# Editing a nanobody against a plant lipid-transfer protein

The target was a non-specific lipid-transfer protein from a flowering plant: MARSAALFAILFAFAWSAAPYAEGAITCGAVDSKIGPCVSYVMGKGPLPAGCCSGIRSLNSMAKSTPDRQQACNCLKSAAAKLPGLKVPLAAGLPGKCGVSLPYSISTSINCATVH

The starting binder was a nanobody of 125 residues: EVQLLESGGGLVQPGGSLRLSCAASGRTDDINAMGWFRQAPGKGREFVATIIWFLGRTYYGDSVKGRFTISRDNSKNTAYLQMNSLRAEDTAVYYCAALDLNYGGDIQGGDYAYWGQGTQVTVSS

Structure prediction before any mutation:
């Protein structure tokens, strides 16, 4: 009977460790709000607004752990999929224009599990 | 400076539908996202829905997911909230809110830059 209690504890701990982080967790809503000002520019429909670069810098500084960077990558990949006609060269050039170094290439085909 | 004007509230029976509108005026090119919060008597303000303006992606509170749909009309600077399958617990004052371009925080929090006056929605037999 003691082994049944240990199994419940192990399963409970596993489910607990799979839960989202409480603070500092990256959500796609937060990512979307930070990159929202960039959308007109990367679609080739307007100039690069100051809010775009400040959003990218903010996103970069928020993504401190490997899980955070992978989640931000997934959110960006998902957002790019919502933008048919995205100008890939403009999106790829954003980190450089904003003075930000990202740990990954901005692309709809990146494997975010490889981001560290 | 952005002004938000809500309309479409009212009295409706359970199971009914309402459509809220929020028209933005002023410096509307500063809008990053637009959405709704609601506040029932004796309760705190609850996130309802937001649309990321230029991206078109939508986010919903758990209590309304599957029943409410947010959309936008860029040409009118207007967001719409279609509320279907209304229940008594949906009774509240609904506030339109907008994020400006410099905000990049939690879209489900109440720290939005601009707010409408509120419109009453009452679900009652």
């Amino acid at each position: 009977m003691a082994r049944s209690a240990a199994l419940f504890a192990i399963l409970f701990a596993f489910a607990w460790s799979a839960a989202p982080y409480a603070e500092g967790a990256i959500t796609c809503g937060a990512v979307d709000s930070k990159i929202g000002p960039c959308v007109s520019y990367v679609m080739g429909k307007g100039p690069l607004p100051a809010g775009c670069c400040s959003g990218i810098r903010s996103l970069n500084s928020m993504a401190k752990s490997t899980p955070d960077r992978q989640q931000a990558c997934n959110c960006l990949k998902s957002a790019a999929a919502k933008l048919p006609g995205l100008k890939v060269p403009l999106a790829a050039g954003l980190p450089g224009k904003c003075g930000v170094s990202l740990p990954y290439s901005i692309s709809t085909s990146i494997n975010c599990a490889t981001v560290h | 400076e952005v002004q938000l004007l809500e309309s479409g509230g009212g009295l409706v029976q359970p199971g009914g539908s309402l459509r809220l509108s929020c028209a933005a005026s002023g410096r509307t090119d500063d809008i990053n996202a637009m959405g709704w919060f609601r506040q029932a008597p004796g309760k705190g303000r609850e996130f309802v829905a937001t649309i990321i303006w230029f991206l078109g992606r939508t986010y919903y509170g758990d209590s309304v997911k599957g029943r409410f749909t947010i959309s936008r009309d860029n040409s009118k600077n207007t967001a719409y909230l279609q509320m279907n399958s209304l229940r008594a617990e949906d009774t509240a004052v609904y506030y339109c809110a907008a994020l400006d371009l410099n905000y990049g925080g939690d879209i489900q929090g109440g720290d939005y830059a601009y707010w409408g006056q509120g419109t009453q929605v009452t679900v009652s037999s």

The site was mostly helical. The target's Gly29, Ser33, Gly36 and Pro37 formed a surface of small residues around the acidic Asp32, bordered by the nonpolar Val39 and by a second stretch running from Cys75 to Leu83. The nanobody met it with its three binding loops, CDR1, CDR2 and CDR3. Numbering is sequential along each chain and follows no antibody scheme.

Every structure and effect here came from a model that predicts and rates interfaces, and none was measured. Each mutant was made from the running best and compared with it.

## CDR2 and the surface around the target's Asp32

The first mutant, Arg57Trp in CDR2, ranked far lower than the starting design. Arg57 had formed a salt bridge with the target's Asp32, and had both touched and hydrogen-bonded to Ser78. With tryptophan, the nanobody could not be placed reliably on the target. A rigid, neutral ring cannot balance a carboxylate's charge, which probably contributed.

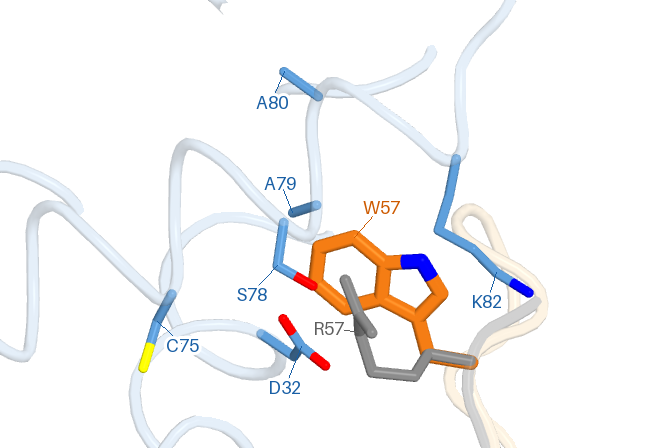
Arg57Trp laid onto the earlier pose, with the old side chain gray, the new one orange, and target residues including Asp32 and Ser78 blue. Dashes in these pictures mark polar contacts in a single prediction; the text counts only contacts that most of the models share.

Combining Leu55Trp with Arg57His also gave a mutant predicted to bind far more weakly. Leu55 had rested against the target's Asp32, Ala79 and Leu83, next to the salt bridge. No dependable complex emerged. Tryptophan may have been too bulky, or the short, mostly neutral histidine may have failed to pair with Asp32, but the effects could not be separated.

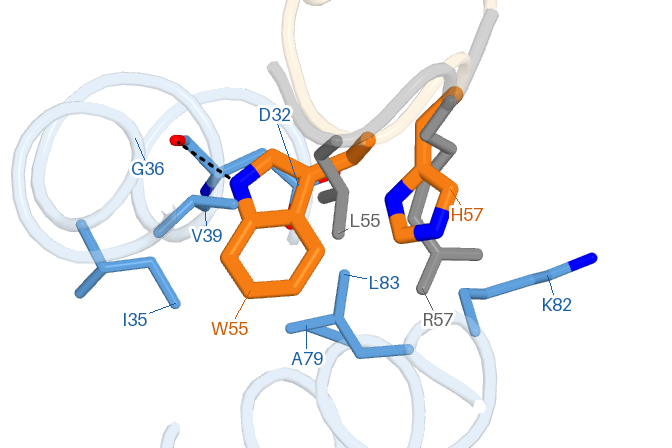
Leu55Trp and Arg57His near the target's Asp32, Ala79, Lys82 and Leu83.

The next mutant paired Asn32Leu in CDR1 with Tyr59Leu in CDR2, and it ranked far lower. The binder's Asn32 had hydrogen-bonded to the target's Ser33 backbone and touched Pro37. Tyr59 had lain across the target's Cys28, Gly29 and Asp32, hydrogen-bonding to the Cys28 backbone and to Asp32. Leucine side chains can make none of these bonds, so either edit might explain why the binding mode became uncertain.

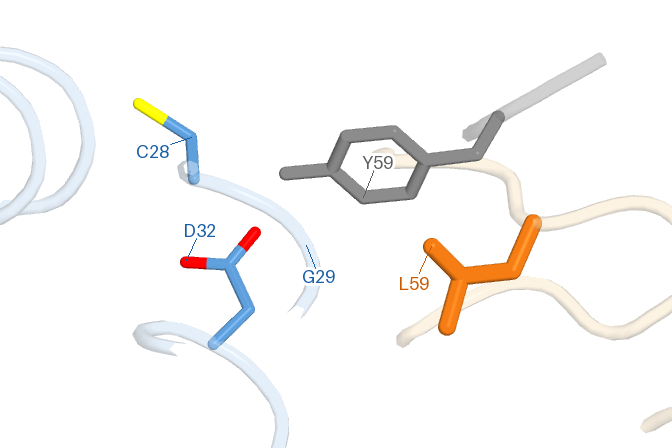
Tyr59Leu beside the target's Cys28, Gly29 and Asp32.

## Around the target's Pro37, and back to CDR2

With Leu101Tyr in CDR3, the nanobody was predicted to bind more weakly. Leucine had touched the target's Pro37, and tyrosine kept that contact while reaching Pro49. However, the binder's Asn32 lost its own contact with Pro37. The larger ring may have gained surface at a neighbouring loop's expense.

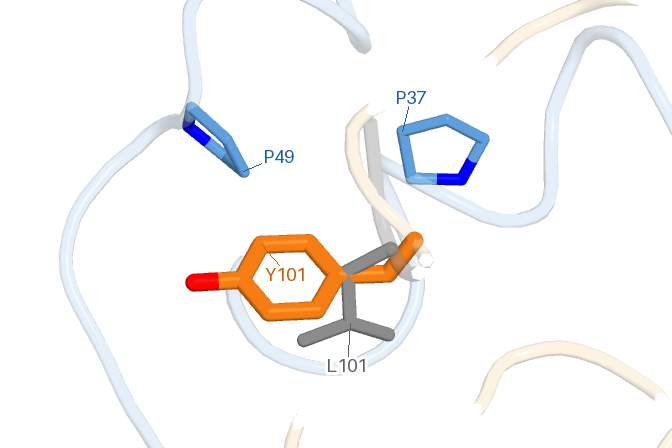
Leu101Tyr by the target's Pro37 and Pro49, with the old binder laid onto the new pose.

Leu55Phe, back in CDR2, ranked far lower. Leucine's fit against the target's Asp32, Ala79 and Leu83 gave way to a complex too uncertain to interpret. Both side chains are hydrophobic, so size or shape was the likely problem, consistent with the earlier mutant that carried tryptophan here.

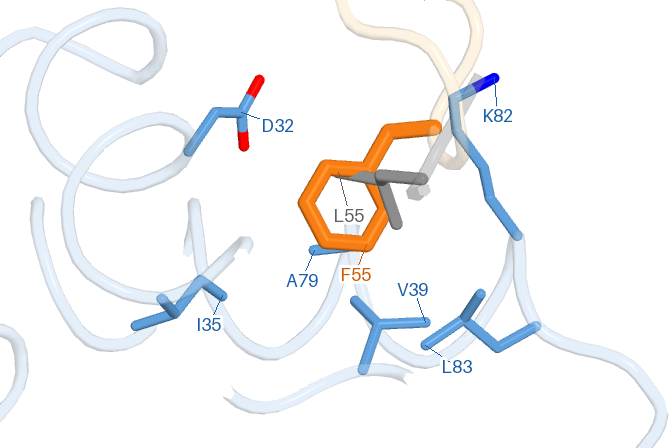
Leu55Phe among target residues including Asp32, Ala79 and Leu83.

The CDR2 edit Tyr59Phe removed only a hydroxyl group, and predicted binding became far weaker. Phenylalanine retained a ring that could in principle cover the target's Cys28 and Gly29, yet the nanobody found no convincing position. This suggested that the hydroxyl's bonds to the Cys28 backbone and Asp32 were central to the interface.

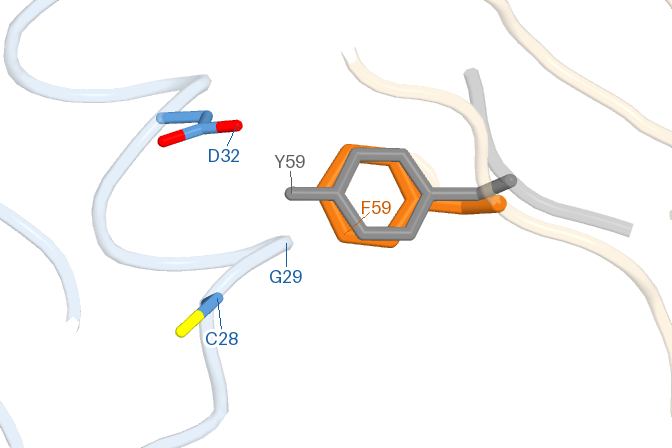
Tyr59Phe with the target's Cys28, Gly29 and Asp32.

Leu99Gly, near the base of CDR3, also ranked far lower. Leu99 had only grazed the target's Ser33, so its contacts did not explain why the mutant lacked a reliable placement. The leucine may have supported the loop's shape, which a flexible glycine could have loosened.

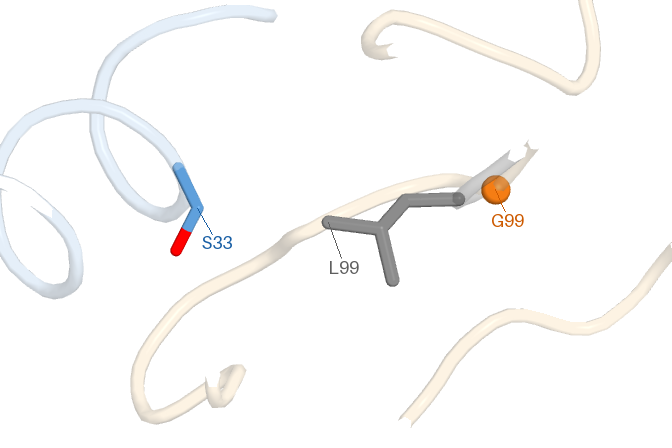
Leu99Gly laid onto the earlier pose, near the target's Ser33.

A mutant carrying Asn32Leu in CDR1 and Leu101Lys in CDR3 ranked lower. Leu32 touched the target's Gly36, giving up asparagine's bond to Ser33 and its contact with Pro37, while Lys101 only brushed Pro37. Elsewhere, Arg57 gained a bond to the target's Cys75 backbone but stopped packing against Ser78. Tyr59 lost its packing against the target's Asp32, and Gly104 its backbone bond to the target's Lys34. Neither edit could be blamed alone, and the starting design remained the running best.

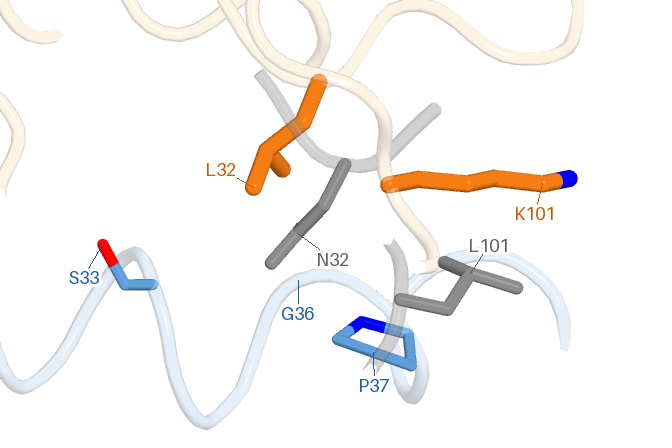
Asn32Leu and Leu101Lys facing the target's Ser33, Gly36 and Pro37.

## Along the CDR2 hairpin

The Phe54Leu mutant was predicted to bind more tightly and became the running best, so all later mutants carried Leu54. Both old and new side chains, near the tip of CDR2, leaned on the target's Val39. That unchanged contact did not explain the gain, although a smaller, branched side chain may have fitted the helix more comfortably.

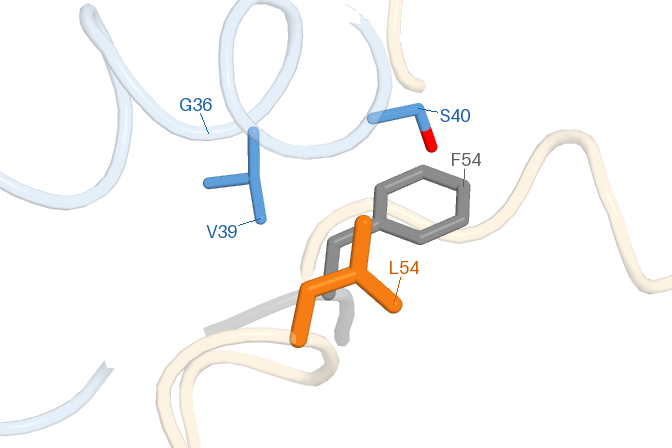
Phe54Leu next to the target's Gly36, Val39 and Ser40.

Gly56Pro, in the same loop, ranked far lower than this new running best. Glycine had made no consistent contact, and proline scarcely reached the target's Lys82. Its neighbours were affected, however: Leu55 lost the target's Leu83, and Arg57 lost a contact it now had with the target's Ala79. Proline restricts backbone angles that glycine leaves free, so it probably distorted the turn presenting both side chains.

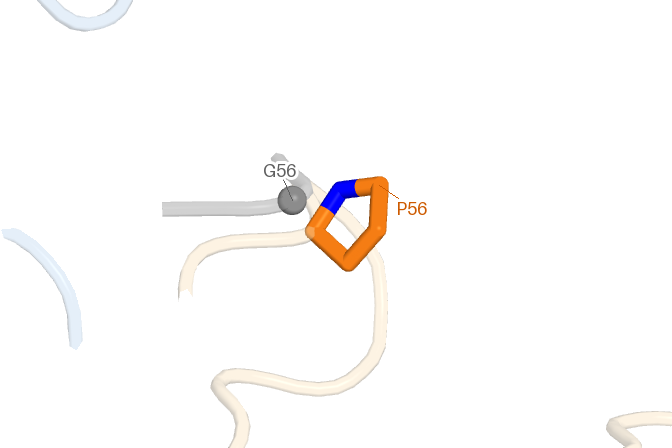
Gly56Pro, with no target residue close enough to be drawn.

Together, Arg57Asn in CDR2 and Gly105Ser in CDR3 gave far weaker predicted binding. Asn57 hydrogen-bonded to the target's Asp32 and Lys82 and rested against Lys82. Gone were arginine's salt bridge, its bonds to the Cys75 backbone and Ser78, and its packing against Ser78 and Ala79. Ser105 kept glycine's backbone bond to the target's Ser33. Losing the charge was a plausible cause, but an unchanged contact did not show that the serine was harmless.

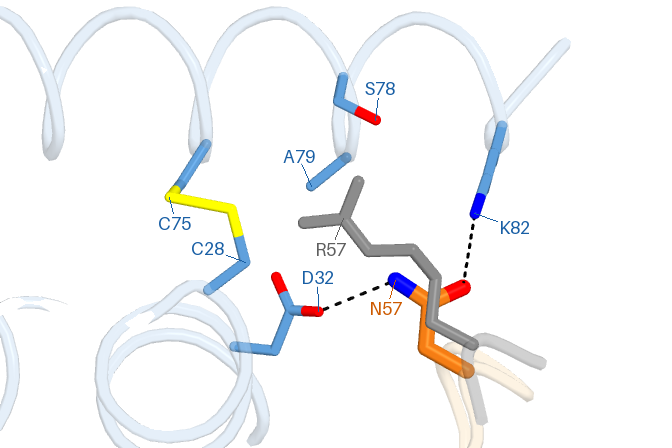
Arg57Asn with target residues including Asp32, Cys75, Ser78 and Lys82.

The Tyr59Arg mutant ranked far lower. Arginine might in principle have paired with the target's Asp32, but no trustworthy arrangement was found to replace tyrosine's contacts with Cys28, Gly29 and Asp32. Alongside the leucine and phenylalanine mutants, this suggested that the position needed a flat ring and a hydroxyl together.

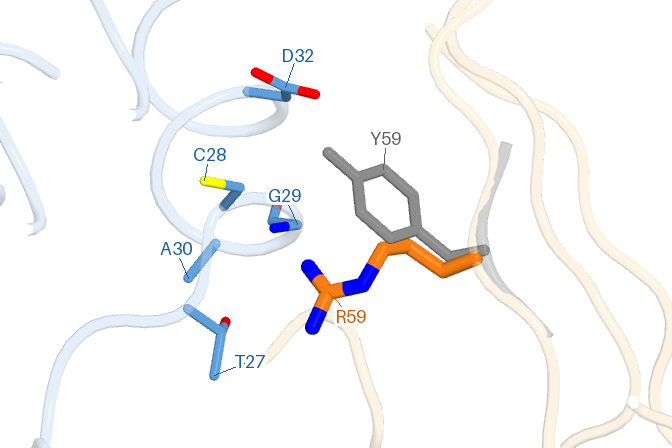
Tyr59Arg laid onto the earlier pose, near the target's Cys28, Gly29 and Asp32.

Ile52Tyr, also in CDR2, was predicted to bind far more weakly. Isoleucine had sat against the target's Asp32, whereas the tyrosine mutant could not be positioned with confidence. The binder's Arg57 and Tyr59 already converged on that aspartate, so there may have been no room for another large side chain.

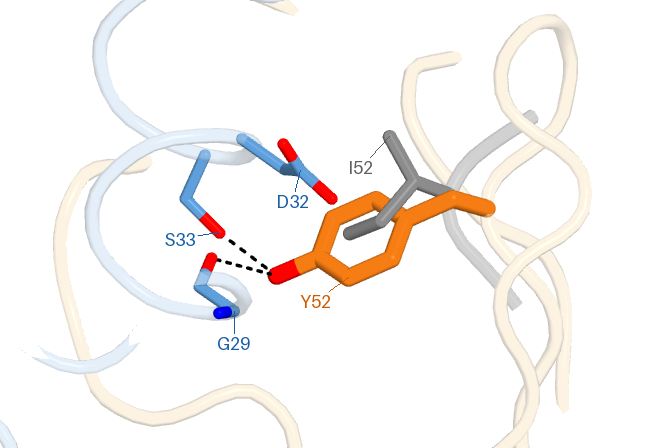
Ile52Tyr by the target's Gly29, Asp32 and Ser33.

## CDR1 and CDR3 over the target's helix

Asn32Tyr in CDR1 ranked higher and joined Phe54Leu in the running best. Tyrosine preserved asparagine's hydrogen bond to the target's Ser33 backbone and added packing against Gly36 and Pro37. Glycine leaves a helix surface exposed and proline pairs well with aromatic rings, which may explain the fit.

CDR3 changed too. Leu101 reached the target's Pro49, and both Leu101 and Asn102 formed backbone-to-backbone bonds with the target's Gly51. These gains apparently outweighed the losses: Leu55 and Arg57 stopped packing against the target's Asp32 and Ser78, respectively, and Gly105 lost its bond to the target's Ser33.

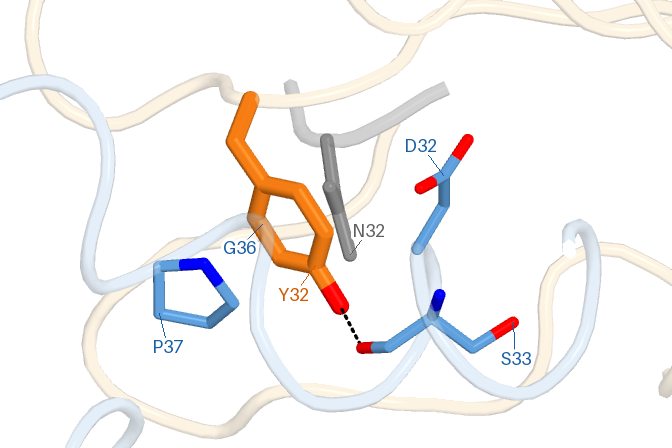
Asn32Tyr alongside the target's Asp32, Ser33, Gly36 and Pro37.

Gly105Ser, now made alone in CDR3, ranked far lower. Both residues merely skimmed the target's Ser33, but the binder's Asn102 lost its backbone bond to the target's Gly51. Glycine may have permitted a loop shape that serine disfavored. The result also cautioned against blaming Arg57Asn alone for the earlier mutant that contained both edits.

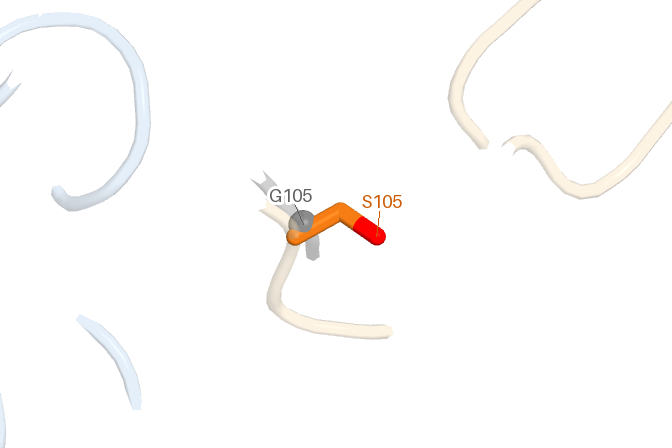
Gly105Ser, with no target residue near enough to appear.

With Leu101Lys and Gln108Phe, both in CDR3, the nanobody was predicted to bind more tightly, and both edits were kept. Lys101 retained leucine's contacts with the target's Pro37, Pro49 and Gly51 and added a hydrogen bond to Ser40, as suits a side chain with a nonpolar stem and a polar tip. Gln108 had made no lasting contact, whereas Phe108 lay against the target's Gly29. The binder's Leu54 also reached the target's Met43.

Neither edit was tried alone, so the credit could not be divided. Leu101Lys had earlier ranked lower in company with Asn32Leu, so its value may have depended on its surroundings.

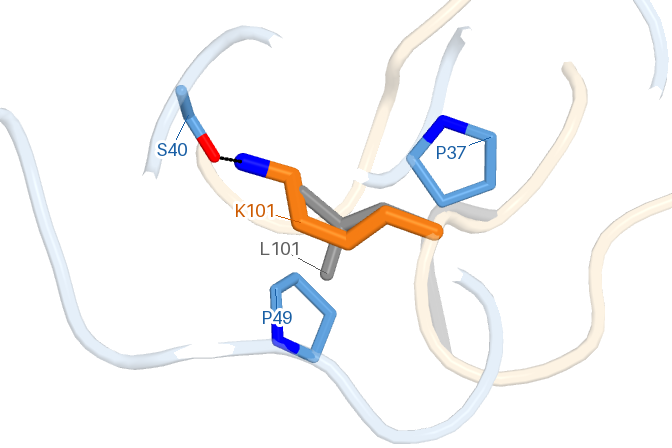
Leu101Lys with the target's Pro37, Ser40 and Pro49.

## The whole interface

The best design overall carried Asn32Tyr, Phe54Leu, Leu101Lys and Gln108Phe. It ranked far higher than the starting design, and its interface was predicted with confidence.

Its sequence was: EVQLLESGGGLVQPGGSLRLSCAASGRTDDIYAMGWFRQAPGKGREFVATIIWLLGRTYYGDSVKGRFTISRDNSKNTAYLQMNSLRAEDTAVYYCAALDKNYGGDIFGGDYAYWGQGTQVTVSS

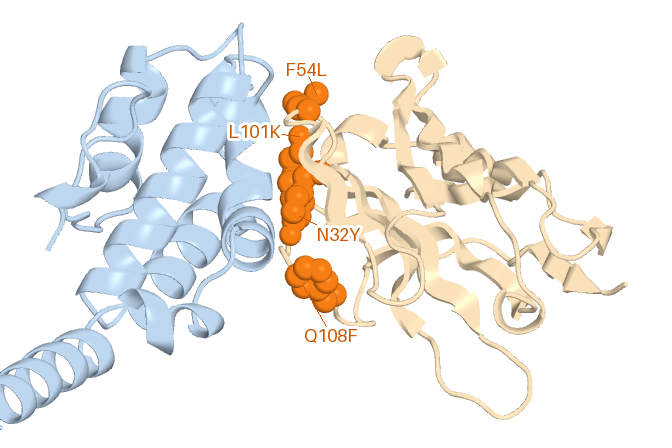
The final complex, with the target pale blue, the binder pale orange, and side chains that differ from the start shown as orange spheres.

The predictions favored a binder that surrounded the target's Asp32 with CDR2: a long, positive arginine at 57, a tyrosine with its hydroxyl at 59, and a compact isoleucine at 52. Leucine was preferred to aromatic rings at binder positions 54 and 55, facing the target's Val39 and Met43, and its Ala79 and Leu83, respectively.

Around that core, they favored a tyrosine at binder position 32 to cover the target's Gly36 and Pro37, and a CDR3 backbone able to bond with the target's Gly51. Lysine at 101 and phenylalanine at 108 were favored as a pair. The changes to avoid, on these predictions, were crowding CDR2 with larger rings, removing its charge or hydroxyl beside the target's Asp32, and disturbing the binder's Gly56, Leu99 or Gly105, which hardly met the target but probably shaped the loops that did.